The surface that this binder covers is built mostly from loops, with the edge of a strand and the start of a helix close by. It is rich in glycine and proline, so much of what it offers is exposed backbone and small nonpolar patches, with a few charged side chains between them. It belongs to a growth inhibitor protein from an unclassified member of the Halobacteriales, and the binder is a nanobody, a single antibody domain that reaches its target mainly through three loops, CDR1, CDR2 and CDR3. The structures and binding outcomes described here all come from a structure prediction model; none has been measured.

Target sequence: MVARHCCGTRGDRGLRRVARGRRREGVALAPYERGDVVWHPAPFRDGGRPYVILSDDDHPFYGEEYVAIGVTTTERKRAVALTPETWDEGGSPKPSWASPWYILTVKHATISDRLGLITPETTNEIATKVAKLIGVDTSSE

Starting binder sequence: QVQLQESGGGLVQAGGSLRLSCAVSGIAISKANLYWYRQAPGKQRELVAIIPIGGSTYYADSAKGRFTISRDNTKNTVYLQMDNLKPEDTAVYYCNAQKGFNEYWGQGTQVTVSS

Predicted starting complex, target first:
Amino acid sequence: MVARHCCGTRGDRGLRRVARGRRREGVALAPYERGDVVWHPAPFRDGGRPYVILSDDDHPFYGEEYVAIGVTTTERKRAVALTPETWDEGGSPKPSWASPWYILTVKHATISDRLGLITPETTNEIATKVAKLIGVDTSSE
Amino acid sequence: QVQLQESGGGLVQAGGSLRLSCAVSGIAISKANLYWYRQAPGKQRELVAIIPIGGSTYYADSAKGRFTISRDNTKNTVYLQMDNLKPEDTAVYYCNAQKGFNEYWGQGTQVTVSS
């Protein structure tokens, strides 16, 4: 990702920024980004919940699939609390925790919408806890 | 502080239209998830429409096809366009904004649809 901004005049042009909220047949046209919180499959239907997007454009299926972390309303040890200060945009209807063990791939077409954006610091905290759970040493933490 | 003020309600004949507005101060609506609810006499408050920060729109089955939620970020205002109104749409309509875990409510505007 390092050199992208110096040579990235293609798919990163303002069309994505201008069209970020743009949708076609209920599906967002722009990819979701790391730190986005999305609702899957529907905001006001049973069975949906928020997910934190952890992946970015290094994902081989970026724009089609995302690595995401489930958000729950149950406080658990080692979960990351999503406090009001952790939200740069939007929010969730209830106090919430990102659960690092609740890791999955979410397909772009199944995401109902973006509900918010959490801070990079909180996103990195979640990612660090995921790494620890899958056996990566994060002693720099 | 955060304030939401609904307007645009009133009396309308069945089949008619109304546009509700919700002027918001104290937060930018571009950073909030936005809702319309309604409450008929003797009934529980029910969700009518949602527009999250991502910009998609979702509607309760009773409103789908007749109501349209929208927002104007430059005026910091949320709208509910209500078309083909029916007597069962008679209720107090509330706008609601959510940021973080906080919910902010307006005082409501009365909509009365005569048969």

Residues are numbered sequentially along each chain, not by an antibody scheme. In the starting model, CDR3 lies along target residues 82–96, CDR2 covers Phe44 and the stretch from Ser112 to Gly116, and CDR1 reaches Gly90, Gly91 and Leu115. Each design below changes the parent sequence, meaning the best design so far.

The first design carries Phe101→Met, in CDR3. The binder's Phe101 lies against the target's Leu82, Thr83, Pro84, Lys94, Pro95 and Ser96. The substitution appears to improve predicted binding to the target. Met101 keeps to Thr83, Pro84 and Pro95, a smaller set, so the number of neighbors does not explain the gain. Perhaps a flexible nonpolar chain suits this proline-lined patch better than a rigid ring. Met101 joins the parent sequence.

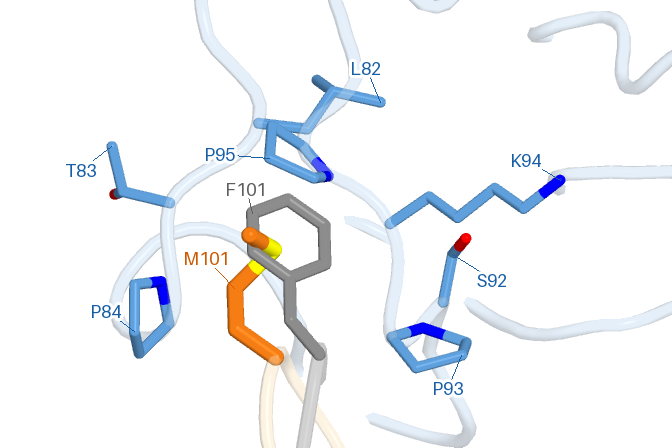
Close-up of Phe101→Met, old side chain gray and new one orange, with target residues Leu82, Thr83, Pro84, Ser92, Pro93, Lys94 and Pro95 in blue. These views use one predicted model apiece and draw its polar contacts as dashes; the description keeps to bonds found in a majority of the models.

The next design tests Gln98→Lys, also in CDR3, where the binder's Gln98 rests against the target's Pro93. The binder is altered by this substitution, and its predicted grip on the target is thereby greatly loosened. The model gives no reliable placement for Lys98. One likely problem is charge: the new positive group arrives close to the target's own Lys94. Gln98 stays.

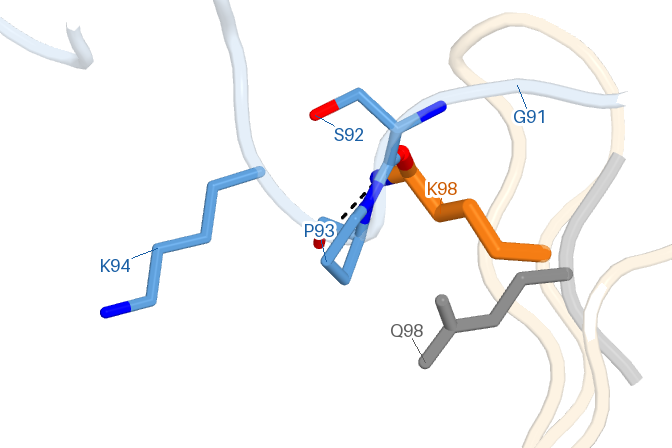
Close-up of Gln98→Lys, with target residues Gly91, Ser92, Pro93 and Lys94.

Two substitutions come together in the next design: Gly54→Asn in CDR2 and Lys99→Arg in CDR3. The binder's Gly54 forms a backbone-to-backbone hydrogen bond with the target's Arg114, while Lys99 makes only slight contact with Gly90. The way I see it, the pair is a large predicted loss for binding. Neither new residue is placed with confidence. Asparagine may be too bulky where glycine had no side chain, but this design alone cannot say which change does the harm. The parent sequence is unchanged.

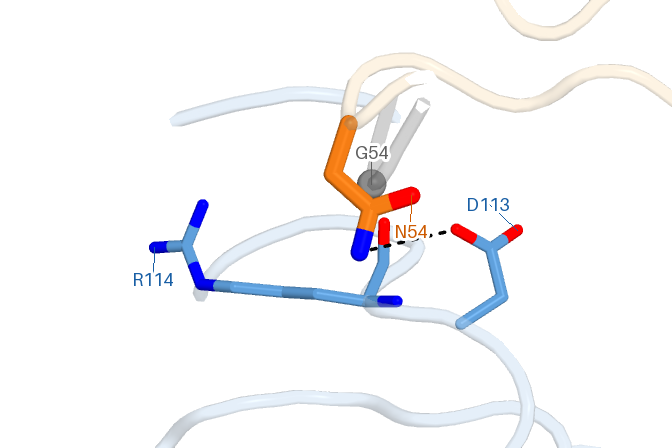
Close-up of Gly54→Asn, with target residues Asp113 and Arg114.

Ser56→Ala concerns a CDR2 residue. The binder's Ser56 touches the target's Arg23 and Asp113, and it hydrogen-bonds to Asp113 through both its backbone and its side chain. Predicted affinity for the Ser56→Ala variant goes down, plainly but not drastically. No dependable contacts can be read for Ala56. The missing hydroxyl may contribute, since alanine cannot make the side-chain hydrogen bond, though the contacts do not settle the matter. Ser56 is kept.

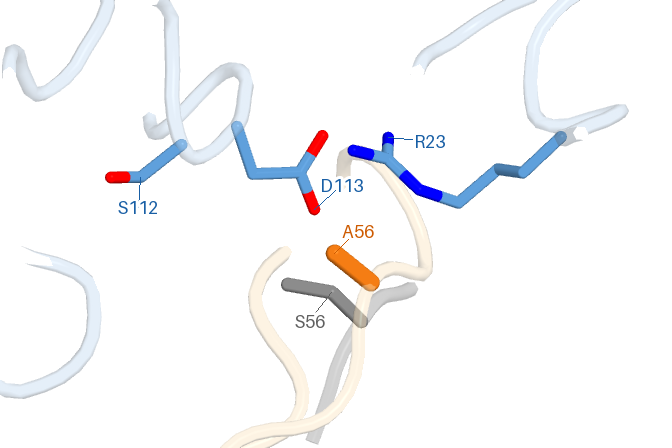
Close-up of Ser56→Ala, with target residues Arg23, Ser112 and Asp113.

Tyr59→Phe removes a hydroxyl from a CDR2 residue that has no steady contact with the target. In simulations of the complex, this variant is predicted to bind about as favorably as the parent sequence. Phe59 has no steady contact either, so there is little at the interface for the change to disturb. The parent sequence keeps Tyr59.

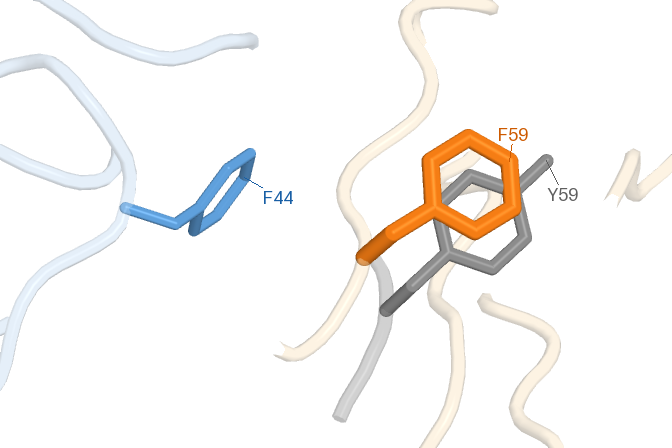
Close-up of Tyr59→Phe, with target residue Phe44.

Gly100→Val returns to CDR3. The binder's Gly100 pairs backbone to backbone with the target's Gly90 and Ser92. The substitution appears to impair predicted binding to the target severely. Val100 has no trustworthy position in the model. A likely reason is size: a branched side chain now needs room where glycine had none. Gly100 remains.

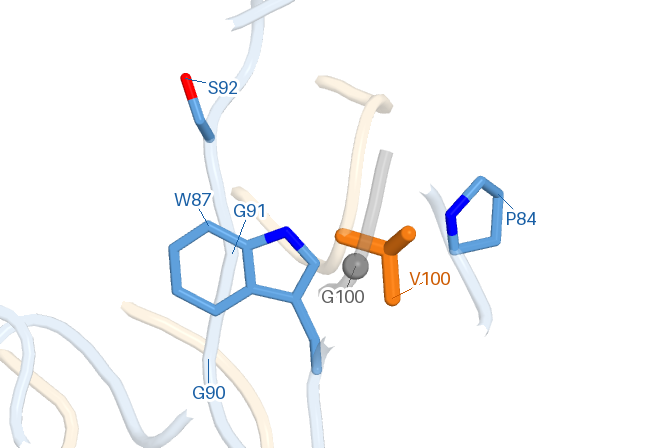
Close-up of Gly100→Val, with target residues Pro84, Trp87, Gly90, Gly91 and Ser92.

Ile53→Asp changes a nonpolar CDR2 residue that lies against the target's Glu89, Arg114 and Leu115. The binder is altered by a new negative charge, and its predicted grip on the target is thereby much loosened. The model is unsure where Asp53 goes. Aspartate is poorly suited to a nonpolar neighbor such as Leu115 and brings its charge near Glu89, which is also negative; together these probably outweigh any attraction to Arg114. Ile53 stays in the parent sequence.

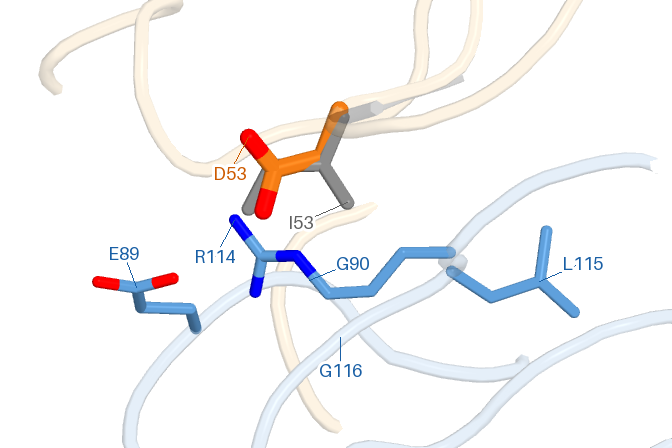
Close-up of Ile53→Asp, laid onto the earlier design's pose, with target residues Glu89, Gly90, Arg114, Leu115 and Gly116.

Pro52→Gly sits one position earlier in CDR2, where the binder's Pro52 touches the target's Asp113. The way I see it, this substitution is a predicted loss for binding, of plain size. Gly52 has no confident contacts to report. Glycine removes the compact nonpolar side chain and makes the loop more flexible, and either effect could cost affinity. Pro52 is retained.

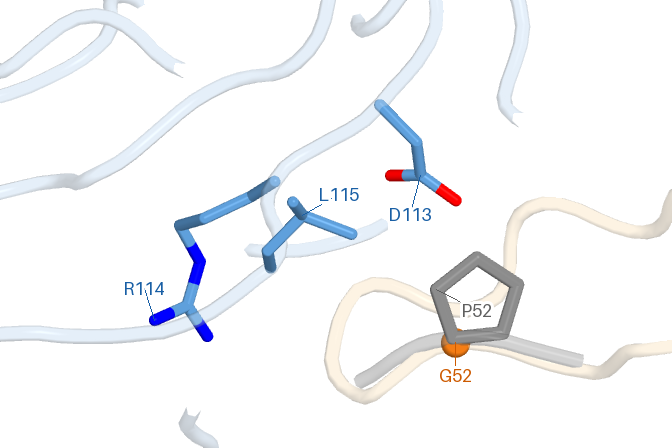
Close-up of Pro52→Gly, laid onto the earlier design's pose, with target residues Asp113, Arg114 and Leu115.

Tyr59→Thr makes a larger change at a CDR2 position already seen to lack steady target contact. Predicted affinity for the variant stays about the same. Thr59 does not contact the target steadily, but the neighboring Tyr58 loses its side-chain hydrogen bond to the backbone of the target's Ser112. That this passes without a clear penalty suggests the bond contributes little. Tyr59 is still carried forward.

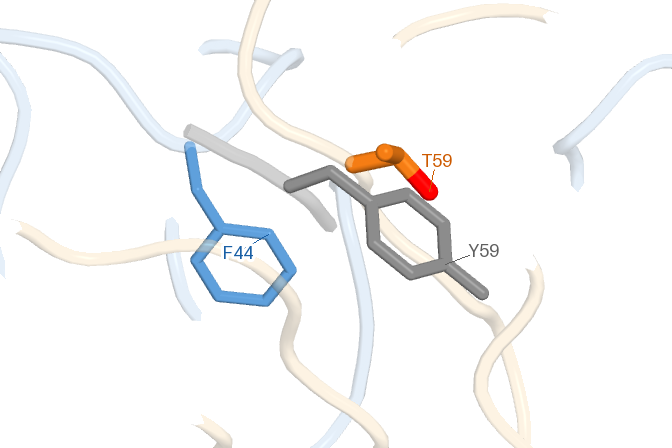
Close-up of Tyr59→Thr, with target residue Phe44.

Pro52→Lys gives the position beside the target's Asp113 a long, positively charged side chain. In simulations of the complex, the variant is predicted to bind less favorably than the parent sequence. Lys52 is not confidently placed. Opposite charges might be expected to attract here, yet lysine falls short of proline in the model, as glycine does. Both replacements give up proline's compact, rigid, nonpolar shape, which may be what counts. Pro52 stays.

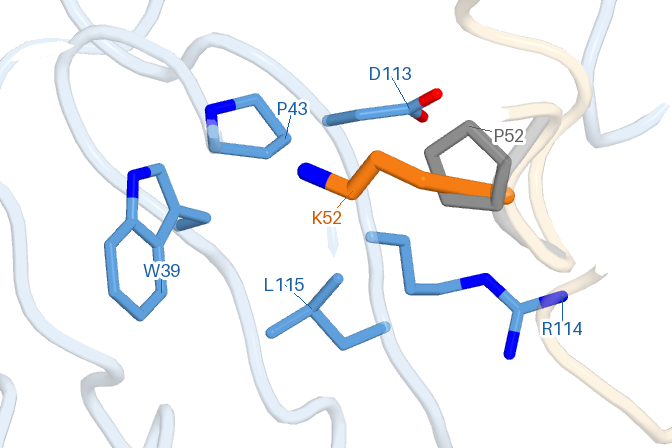
Close-up of Pro52→Lys, laid onto the earlier design's pose, with target residues Trp39, Pro43, Asp113, Arg114 and Leu115.

Asn33→Gly moves to CDR1. The side chain of the binder's Asn33 hydrogen-bonds to the backbone of the target's Gly91 and Leu115, and also lies against Leu115. The substitution appears to impair predicted binding to the target, and by a large margin. Gly33 has no well-defined contacts. Glycine has no side chain with which to make those hydrogen bonds, which is the likely reason. Asn33 is kept.

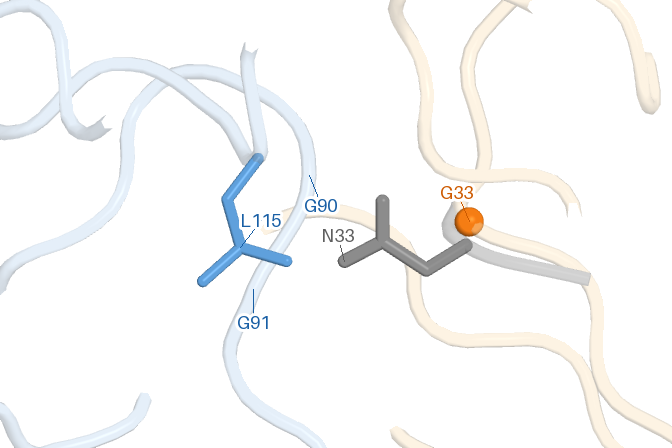
Close-up of Asn33→Gly, with target residues Gly90, Gly91 and Leu115.

Lys99→Arg now appears by itself in CDR3, where the binder's Lys99 only grazes the target's Gly90. The binder is altered by a swap of one positive side chain for another, and its predicted grip on the target is thereby kept about as it was. Arg99 hydrogen-bonds to the backbone of Trp87, Asp88 and Gly90, yet these added bonds bring no clear gain, and the contacts do not say why. The result also makes Gly54→Asn the likelier culprit in the earlier pair. Lys99 remains.

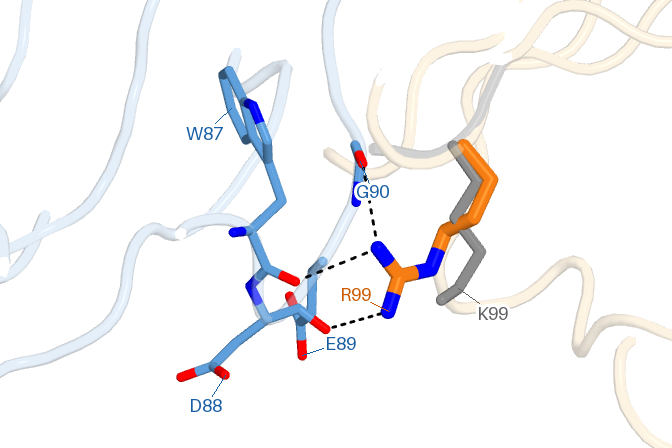
Close-up of Lys99→Arg, with target residues Trp87, Asp88, Glu89 and Gly90.

Tyr58→Val alters a CDR2 residue whose ring lies against the target's Phe44 and Ser112 and whose side chain hydrogen-bonds to the backbone of Ser112. The way I see it, this is a large predicted loss for binding. Val58 is not placed with confidence. Valine lacks both the ring and the hydroxyl; since losing the hydrogen bond alongside Tyr59→Thr cost little, the missing aromatic contact with Phe44 is the stronger suspect. Tyr58 stays.

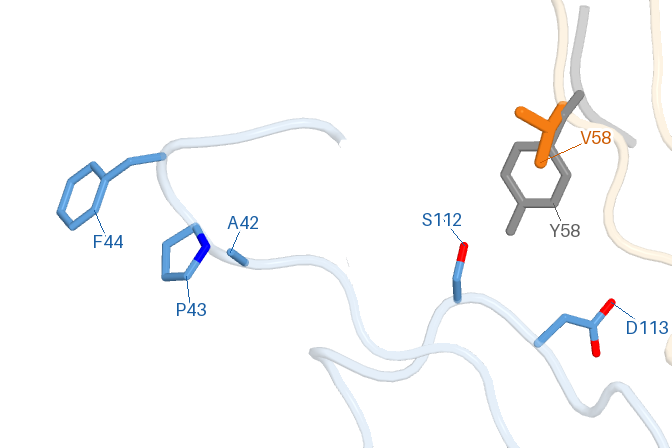
Close-up of Tyr58→Val, with target residues Ala42, Pro43, Phe44, Ser112 and Asp113.

Ile53→Val trims a nonpolar CDR2 side chain that touches the target's Glu89, Arg114 and Leu115. Predicted affinity for the variant goes up, by a large margin. Val53 keeps its contacts with Arg114 and Leu115 but no longer touches Glu89. A smaller nonpolar side chain may fit better here, although the contacts do not explain so large a gain. Val53 enters the parent sequence, beside Met101.

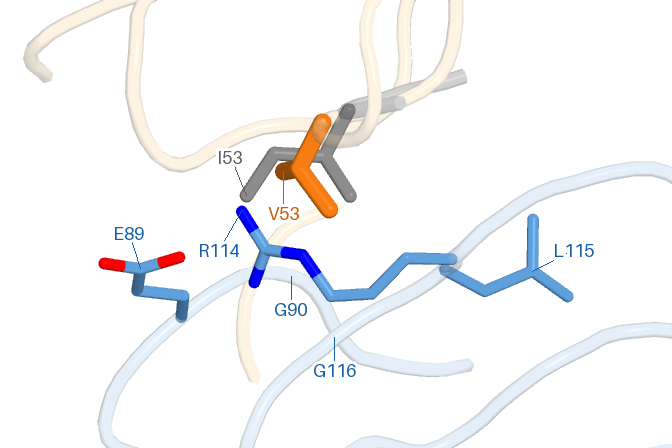
Close-up of Ile53→Val, with target residues Glu89, Gly90, Arg114, Leu115 and Gly116.

Gly100→Asn and Met101→Ile are made together in CDR3. The binder's Gly100 pairs through its backbone with the target's Gly90 and Ser92, and Met101 lies against Thr83 and Pro84. In simulations of the complex, the double variant is predicted to bind less favorably than the parent sequence. Asn100 preserves the backbone pairing and adds contacts with Pro84 and Trp87, while Ile101 touches Pro84 but not Thr83. The stiffer, branched isoleucine may adapt less well, or asparagine may crowd the site; the two effects cannot be separated. Gly100 and Met101 both stay.

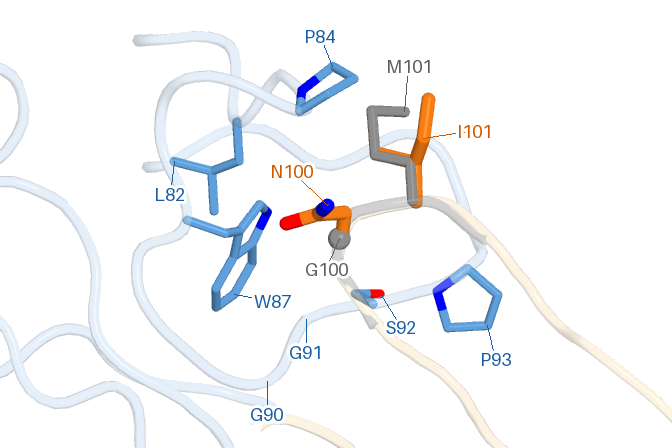
Close-up of Gly100→Asn and Met101→Ile, with target residues Leu82, Pro84, Trp87, Gly90, Gly91, Ser92 and Pro93.

Ser56→Gly and Tyr58→Phe are paired in CDR2. The binder's Ser56 touches the target's Arg23 and Asp113 and hydrogen-bonds to Asp113 through backbone and side chain. Tyr58 lies against Pro43, Phe44 and Ser112, with hydrogen bonds to Ser112. Together the substitutions appear to improve predicted binding to the target. Gly56 keeps the backbone hydrogen bond to Asp113, and Phe58 keeps its ring against Phe44 and Ser112 while also touching Asp113. Retaining the ring may be why phenylalanine is tolerated where valine is not, but the gain cannot be assigned to either change. Both are carried forward.

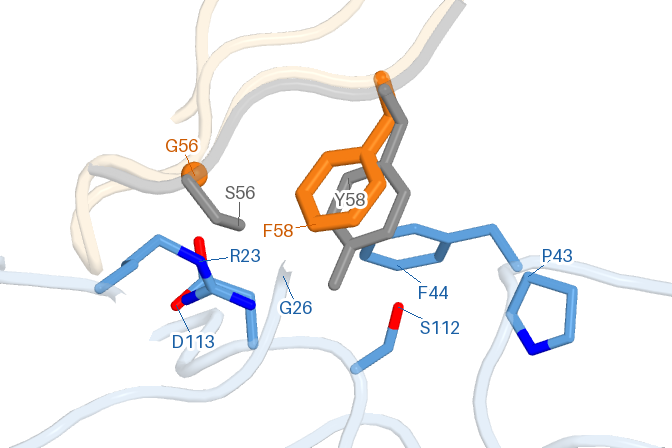
Close-up of Ser56→Gly and Tyr58→Phe, with target residues Arg23, Gly26, Pro43, Phe44, Ser112 and Asp113.

This last design is the best overall, with a predicted affinity far above that of the starting binder. It carries Val53, Gly56, Phe58 and Met101.

Best binder sequence: QVQLQESGGGLVQAGGSLRLSCAVSGIAISKANLYWYRQAPGKQRELVAIIPVGGGTFYADSAKGRFTISRDNTKNTVYLQMDNLKPEDTAVYYCNAQKGMNEYWGQGTQVTVSS

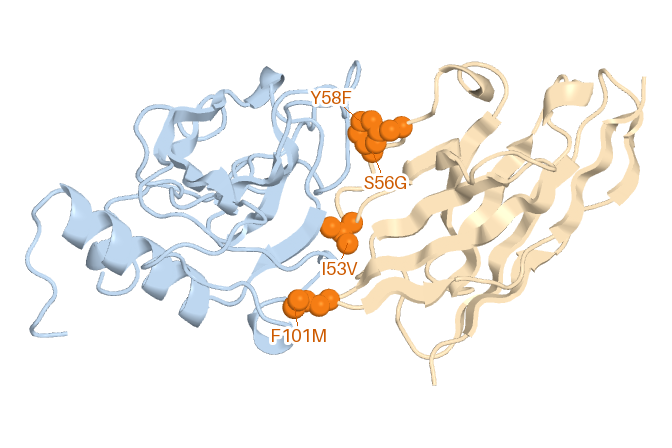
The whole complex, target pale blue and binder pale orange, with the side chains that differ from the starting binder shown as orange spheres.

What does this target want from a binder? The predictions favor close backbone pairing along its loops. Gly100 meets Gly90 and Ser92, and both designs that replace it are predicted to do worse, though one also changes Met101. Gly54 meets Arg114 and probably needs to stay small. Lys31 and Gly55 also bond through their backbones, but neither was varied. At position 33, the predictions favor a polar side chain such as asparagine, able to hydrogen-bond to exposed target backbone.

Around these bonds, the favored side chains are nonpolar and matched in size: valine at 53, proline at 52, and methionine at 101 against Thr83, Pro84 and Pro95. Position 58 calls for an aromatic ring against Phe44; its hydroxyl seems dispensable, at least alongside Gly56. Position 56 is less clear, since alanine alone is predicted to do worse, while glycine was tried only in company with Phe58. Positions 59 and 99 tolerate the changes tried, so they offer little leverage.

The predictions advise against a negative charge at 53, a positive charge at 98 or 52, and, with less certainty, any side chain at 100. They also caution against judging a substitution by its contacts alone: Arg99 gains hydrogen bonds without a clear benefit, while Val53 and Met101 touch less of the target and are still predicted to bind better.